# Tuning a minibinder against a fungal RNA polymerase subunit

The target is a DNA-directed RNA polymerase subunit from the leotiomyceta fungi, possibly just one domain of it.

Target sequence: MFFLKYLEREISIHPSFFGREMEDRLRERLFADMEGSCNGEYYIICVIDIYNISPGRVKPGRGEANFTINYRAILWKPFKGETLDCAVTNVKPQGVFCDAGPLTVFVSKLHLPADMKHNPDAPNPQFSNAAGDSIEKGSAVRVQLIGLRSDVGQMFAIGKMSANWFG

Starting binder, 74 residues: MRKIEIIFRAKLSFEQQVKVVKDLVREQAKRGNLVSVMSIGRDEFLVEVLAEDVSPEVKERIEKLIEELVRKYQ

Predicted starting complex, target first:
């Protein structure tokens, strides 16, 4: 799910950046720090704009200045029960790993279509059925999220493939 | 604020969704509106807009904008 959110970040700059380009440096630093980042709850997809920059606060003994930046960003947050389009990245005997944009999702073999079996005789790691369908690296699949886990600076999900699992 | 809900269908990659959402959010922000977008099925999305003005004319304007953005980025 995509959201607009008002966010805040402190940025310190070194005295070598003090001058008329200081706001451009703060903007560049904010974008480099925040775009594509994850806090374990959501991803920051893009920064829209900055709507406030505080007066600088000087650190004792260093001359660096701290600024509080108020900005708007588009977030993406996965939710339990969402069905997402994914690309398979790795196939193991226990299940498949796939990516839903920035989110890694694991689908256990028990949550694959019931006719899908791990095929150890194939030239590449895959699950397949008697009808000749296969799930292998690069397969487009639809996955319903049944669980979400936060980790330090990332998210991981557990999913299942629905009856309409082909992308 | 009150809520406008719009459902639309489009085959969009994640990158195309980001582009559509980015432009939609920017346009609605000019009007003081908050936007969320959720996948609700195969190629199906729910857009929620929190706005002061939720008249049918506003809803139609947003629907047309979504159609234009989908065409632009598909």

The binder meets the target with its first helix and second strand. Along the helix, Phe14 sits among the target's Phe2, Ile45, Trp76, Gly101 and Pro102, while Val18, Val21 and Val25 cover neighboring hydrophobic surface. On the strand, Val37 forms a backbone hydrogen bond with target Phe2. The following loop brings the binder's Arg42 close to target Arg142.

All structures and binding outcomes here come from computed models of the complex, not from measurements. Each mutant is compared with the parent sequence, the best design up to that point.

## 1. What does F14R/R26Q/M38Q do?

Prediction: This mutant scores below the parent sequence. The model cannot place it reliably, so its contacts are unknown. In the parent, Phe14 fills a hydrophobic patch, Arg26 rests on target Ile48 and Met38 on target Met1. Putting a charge into that patch is plausibly costly, but all three contact residues change together.

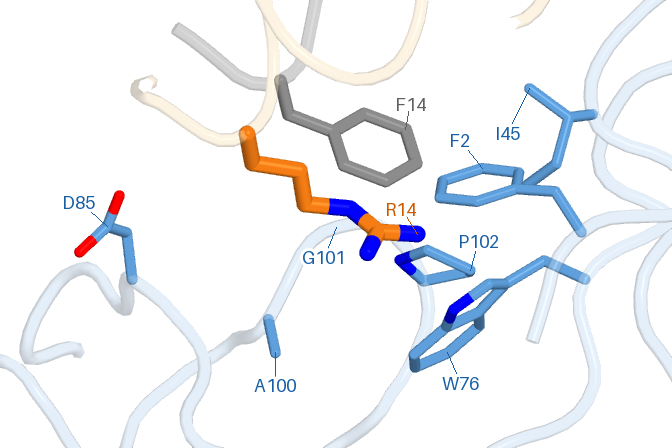
F14R near target Phe2, Ile45 and Trp76, with the old side chain in gray, the new one in orange and target residues in blue. The close-ups each come from a single predicted structure, whose polar contacts are dashed; the text follows the consensus of the predictions, so the two can differ.

## 2. How does Q17L/V21A/L34A fare?

Prediction: It comes out about level with the parent sequence, which stays. Leu17 touches target Phe2 as glutamine did. The smaller Ala21 keeps Phe2 but loses target Ile74, and Ala34 lets go of target Tyr6. New contacts elsewhere may compensate, including a salt bridge between binder Asp43 and target Arg142.

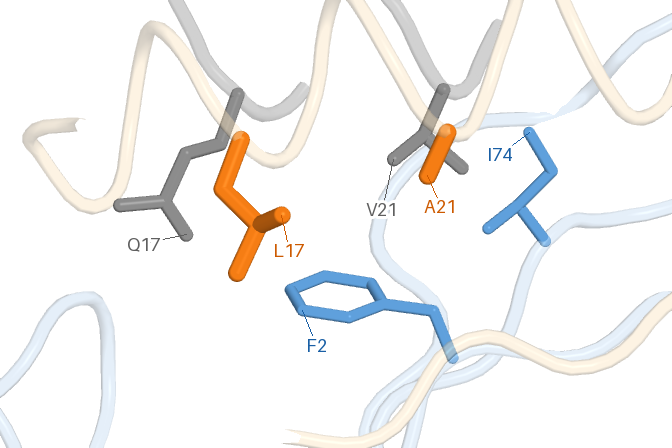
V21A and Q17L beside target Phe2 and Ile74.

## 3. What happens with F14M/V18G/R42M?

Prediction: The mutant falls far behind in silico, with no dependable binding arrangement. It gives up the aromatic ring at 14, the valine against target Phe2 and Ile45, and Arg42's hydrogen bonds to the backbone of target Asn164 and Phe166. Glycine also tends to destabilize helices. Any of these could contribute.

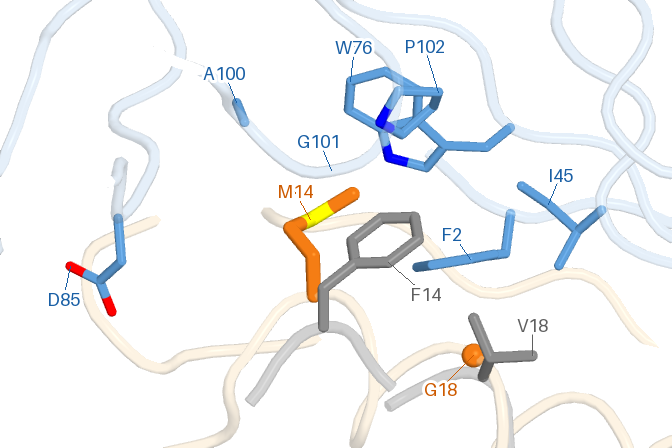
F14M and V18G near target Phe2, Ile45 and Trp76.

## 4. What about F14W on its own?

Prediction: F14W outperforms the parent sequence in silico and is carried forward. Tryptophan touches the same target residues as phenylalanine: Phe2, Ile45, Trp76, Gly101 and Pro102. With no new partners, the likely explanation is that its larger ring system covers this mostly nonpolar patch more fully.

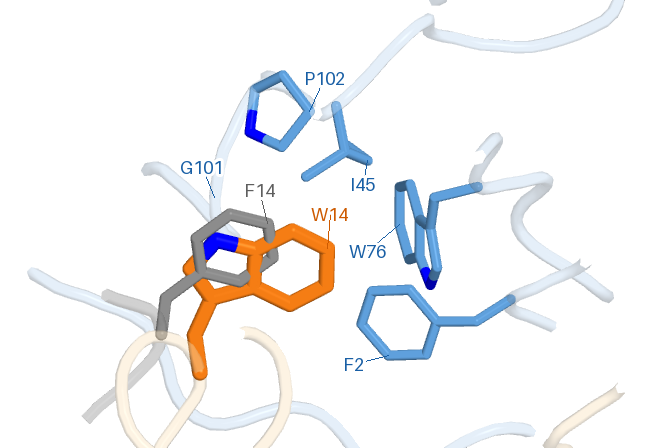
F14W among target Phe2, Ile45, Trp76, Gly101 and Pro102.

## 5. Where does A29L/S36V land?

Prediction: It lands above the parent by the score, and both mutations are kept. On the helix, Ala29 only grazed target Arg72, whereas leucine reaches both Leu4 and Arg72. On the strand, Val36 swaps serine's faint contacts with target Phe2 and Phe3 for a firmer one with Met1. Both add nonpolar contact, and either could supply the gain.

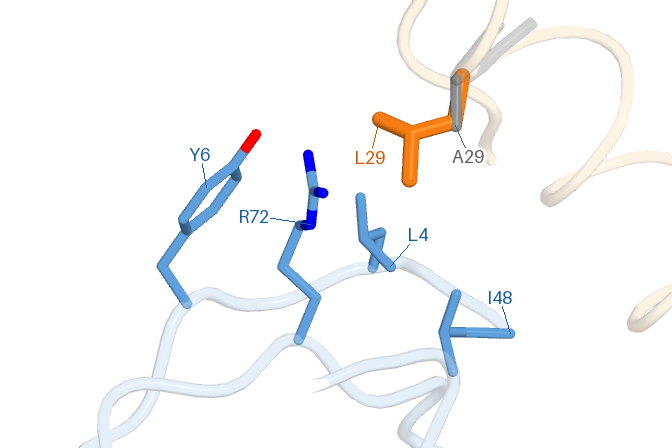
A29L with target Leu4, Tyr6, Ile48 and Arg72.

## 6. How does V18R/R42K compare?

Prediction: By the model, this mutant is much less likely to bind. Arg18 keeps target Ile45 but loses Phe2, and Lys42 stays against target Arg142 without arginine's hydrogen bonds to the backbone. The binder's strand suffers too: Val36 and Val37 no longer nestle against target Met1 and Phe2. A long, charged residue at 18 may fit this hydrophobic surface poorly.

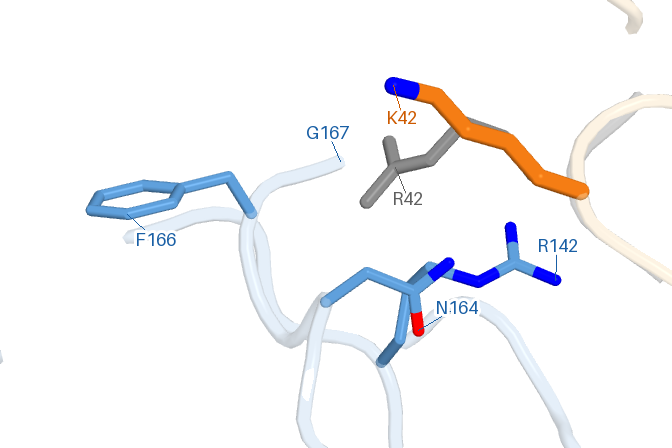
R42K near target Arg142, Asn164 and Phe166.

## 7. What is the effect of G41D?

Prediction: The score is essentially unchanged, and the mutation is not kept. Gly41 hardly reached target Arg142, while aspartate forms a salt bridge with it. Meanwhile, binder Gln17 loses target Phe2. That loss may offset the gain, or the charge pair may do little more than repay the cost of shedding water.

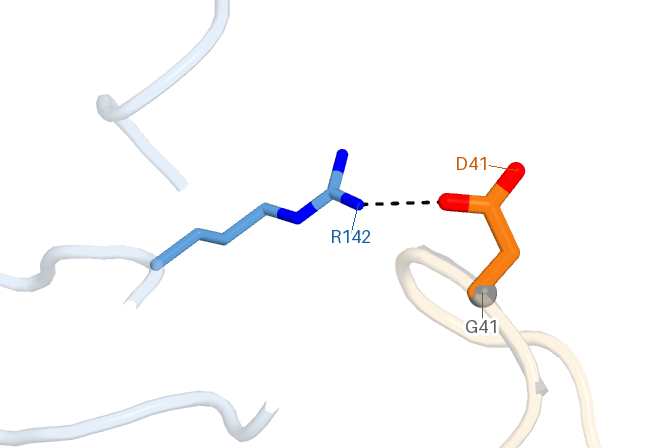
G41D beside target Arg142.

## 8. What comes of V37L/R42N?

Prediction: The pair is far inferior by the score. Leu37 preserves both the backbone hydrogen bond and the packing with target Phe2. The short Asn42, however, loses target Arg142 and the hydrogen bonds to Asn164 and Phe166. This points toward position 42, although leucine also favors strands less than valine does.

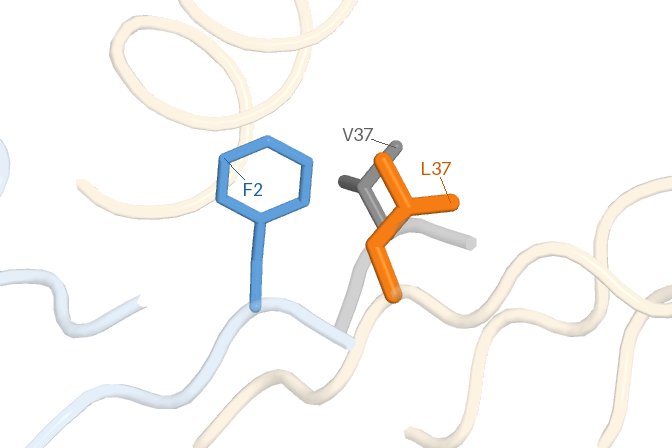
V37L next to target Phe2.

## 9. How does K11R/V35L perform?

Prediction: It underperforms the parent sequence in silico. Binder Lys11 hydrogen-bonds to the backbone of target Gly167, but arginine finds no lasting partner despite having the same charge. Position 35 only skims target Phe2, Phe3 and Leu4 as either residue, so the lost hydrogen bond is the more visible explanation.

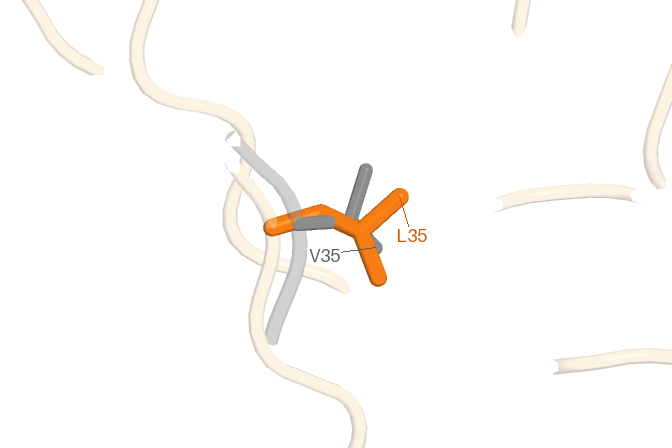
V35L, with no target residue close enough to draw.

## 10. What does W14F/L29A change?

Prediction: Restoring these two starting residues puts the design far behind in the prediction. Phe14 meets the same target residues as tryptophan with a smaller ring, while Ala29 loses target Leu4 and only brushes Arg72. This fits the idea that both sites reward bulk, though the share due to position 29 is not isolated.

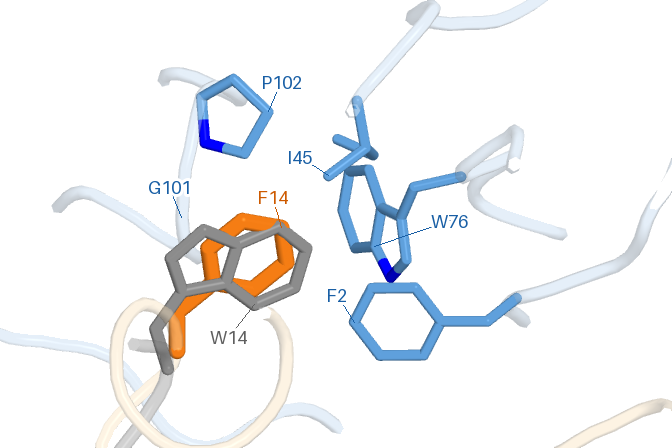
W14F among target Phe2, Ile45, Trp76, Gly101 and Pro102.

## 11. What happens with V25I/R42K/F45W?

Prediction: This mutant comes out ahead and becomes the parent sequence. In the previous parent, Val25 touched only target Ile74, and isoleucine adds Phe3 and Leu4. Lys42 keeps target Arg142 but gives up the hydrogen bonds to the backbone. Binder position 45 makes no consistent target contact before or after. Elsewhere, Val18 loses target Phe2 and Val21 loses target Ile74.

Ile25's wider reach is the most apparent gain, but it is not tested alone. Lysine is evidently tolerated at 42 here, which makes V18R the likelier problem in mutant 6.

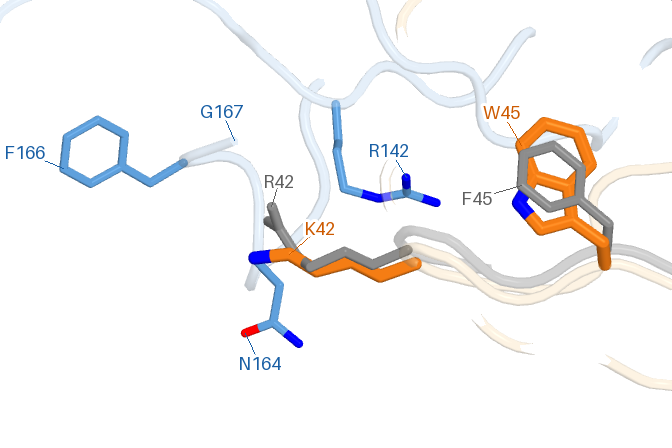
R42K and F45W, shown with target Arg142, Asn164 and Phe166.

## 12. How does K22I/L29I/S39N fare?

Prediction: It scores far below the parent, and the model settles on no trustworthy complex. In the parent, Lys22 lies across target Cys46 and Ile74, Leu29 meets Leu4 and Arg72, and Ser39 is just within reach of Thr83. Isoleucine branches close to the backbone and may not reproduce either helix contact, but the cause is unresolved.

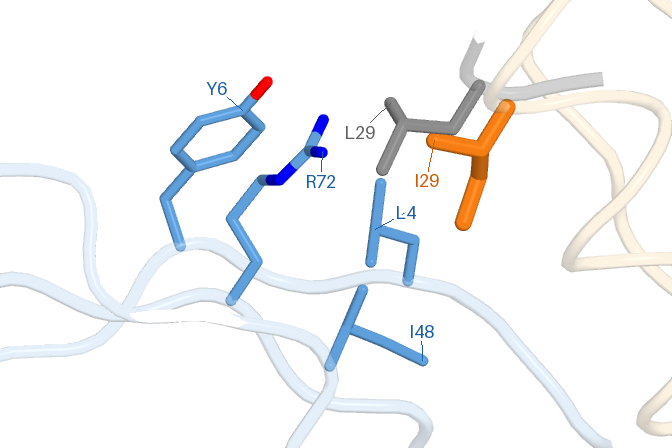
L29I near target Leu4, Tyr6, Ile48 and Arg72.

## 13. What about W14N/L29W/V37Y?

Prediction: Binding looks much less likely by the model, which cannot position this mutant with confidence. Small, polar asparagine replaces the ring in the patch around target Trp76. Bulky aromatics replace Leu29, by target Leu4 and Arg72, and Val37, by target Phe2. Emptying one site while crowding two others could explain the drop.

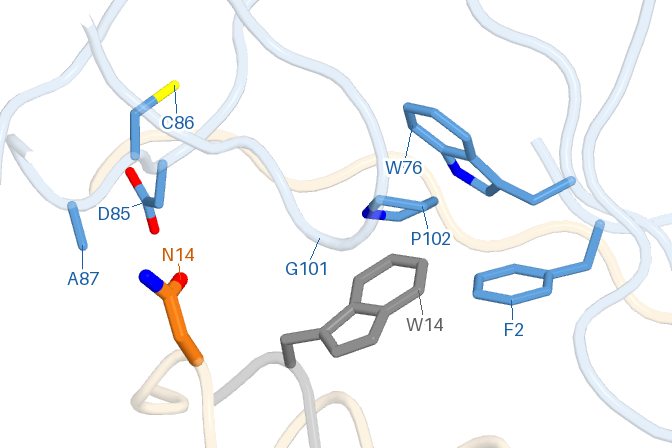
W14N near target Phe2, Trp76, Gly101 and Pro102.

## 14. Where does K11S/W14R/K22S land?

Prediction: It trails the parent sequence by a wide margin in silico. Arg14 retains target Trp76 and Gly101 but loses Phe2, Ile45 and Pro102. Ser11 drops the hydrogen bond to target Gly167, and Ser22 scarcely reaches Cys46 and Ile74. Binder Val18 regains target Phe2 as Gln17 loses it. All three mutated sites shed contacts, so the cost may be shared.

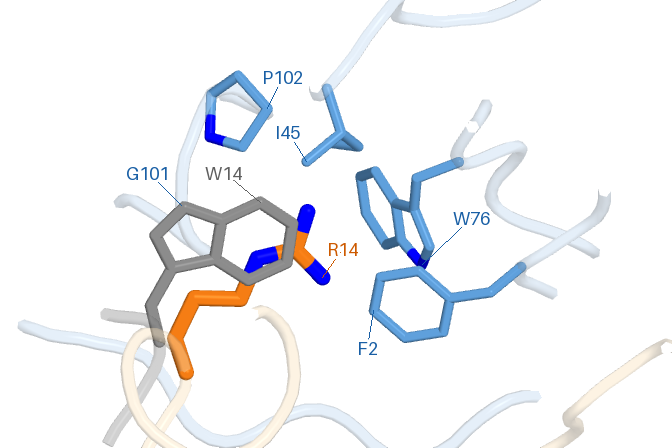
W14R among target Phe2, Ile45, Trp76, Gly101 and Pro102.

## 15. How does R26H/V35T/V37I compare?

Prediction: This combination is inferior by the score. Histidine is shorter than Arg26 and makes only glancing contact with target Ile48. Ile37 keeps the backbone hydrogen bond to target Phe2 but no longer sits snugly against it. Thr35 stays peripheral, like valine. Thinner packing at 26 and 37 may account for the decline.

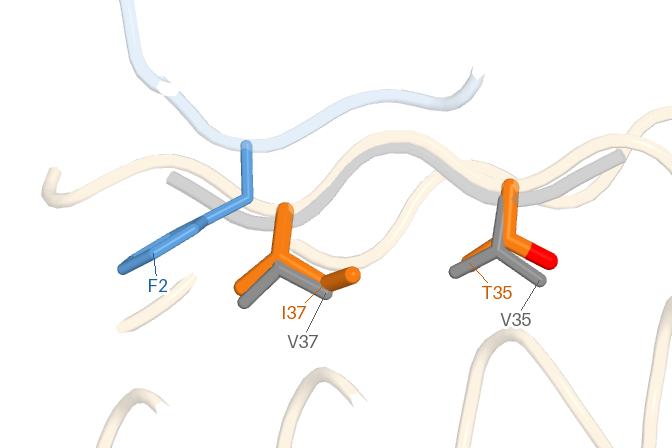
V37I and V35T near target Phe2.

## 16. What is the effect of V21N/L29A/K42I?

Prediction: The mutant comes out far behind. Asn21 still touches target Phe2, but sets a polar amide against its ring. Ile42 still meets target Arg142, while Ala29 again loses Leu4 and most of its contact with Arg72. Binder Val18 and Ile25 gain target Phe2, and Ser39 gains a hydrogen bond to the backbone of target Thr83, without rescuing the score. The shared L29A in this mutant and mutant 10 suggests that leucine matters.

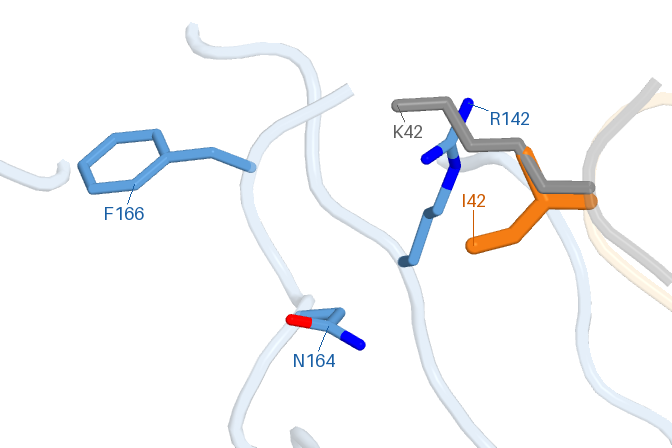
K42I near target Arg142, Asn164 and Phe166.

## The resulting design

The best design is mutant 11, which carries F14W/V25I/A29L/S36V/R42K/F45W relative to the start. It scores far above the starting binder, and its interface is predicted with confidence.

Final sequence: MRKIEIIFRAKLSWEQQVKVVKDLIREQLKRGNLVVVMSIGKDEWLVEVLAEDVSPEVKERIEKLIEELVRKYQ

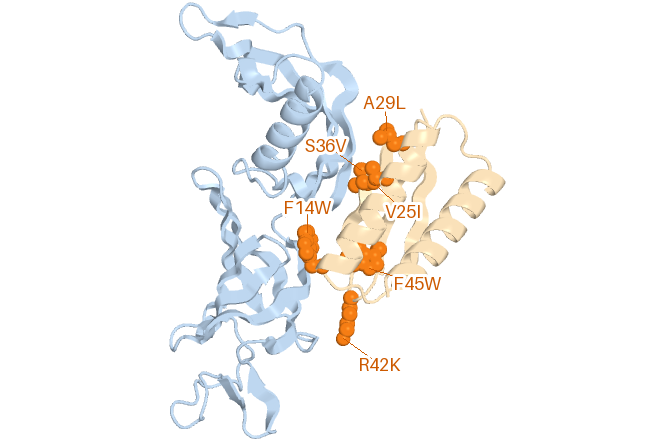
The whole final complex, with the target in pale blue, the binder in pale orange and side chains that differ from the start as orange spheres.

## What this target wants from a binder

The predictions favor a well-filled hydrophobic face on the first helix. The firmest evidence is for tryptophan at binder position 14, against target Phe2, Ile45, Trp76, Gly101 and Pro102. Ile25 and Leu29 extend that face toward target Leu4, Ile74 and Arg72, though both arrive alongside other mutations. Valine suits 18 and 21, while the long side chains of Lys22 and Arg26 reach target Cys46 and Ile48.

On the strand, the models favor Val37 paired with the backbone of target Phe2, and nonpolar Val36 and Met38 against target Met1. In the loops, they favor Lys11 for its hydrogen bond to target Gly167, and arginine or lysine at 42 alongside target Arg142.

The changes to avoid, judging mostly from combined mutations, are polar or charged residues at 14, glycine or arginine at 18, alanine at 29 and a short side chain at 42. Adding a salt bridge to target Arg142 brings no clear predicted benefit, whereas every improved mutant enlarges a nonpolar side chain already facing the target.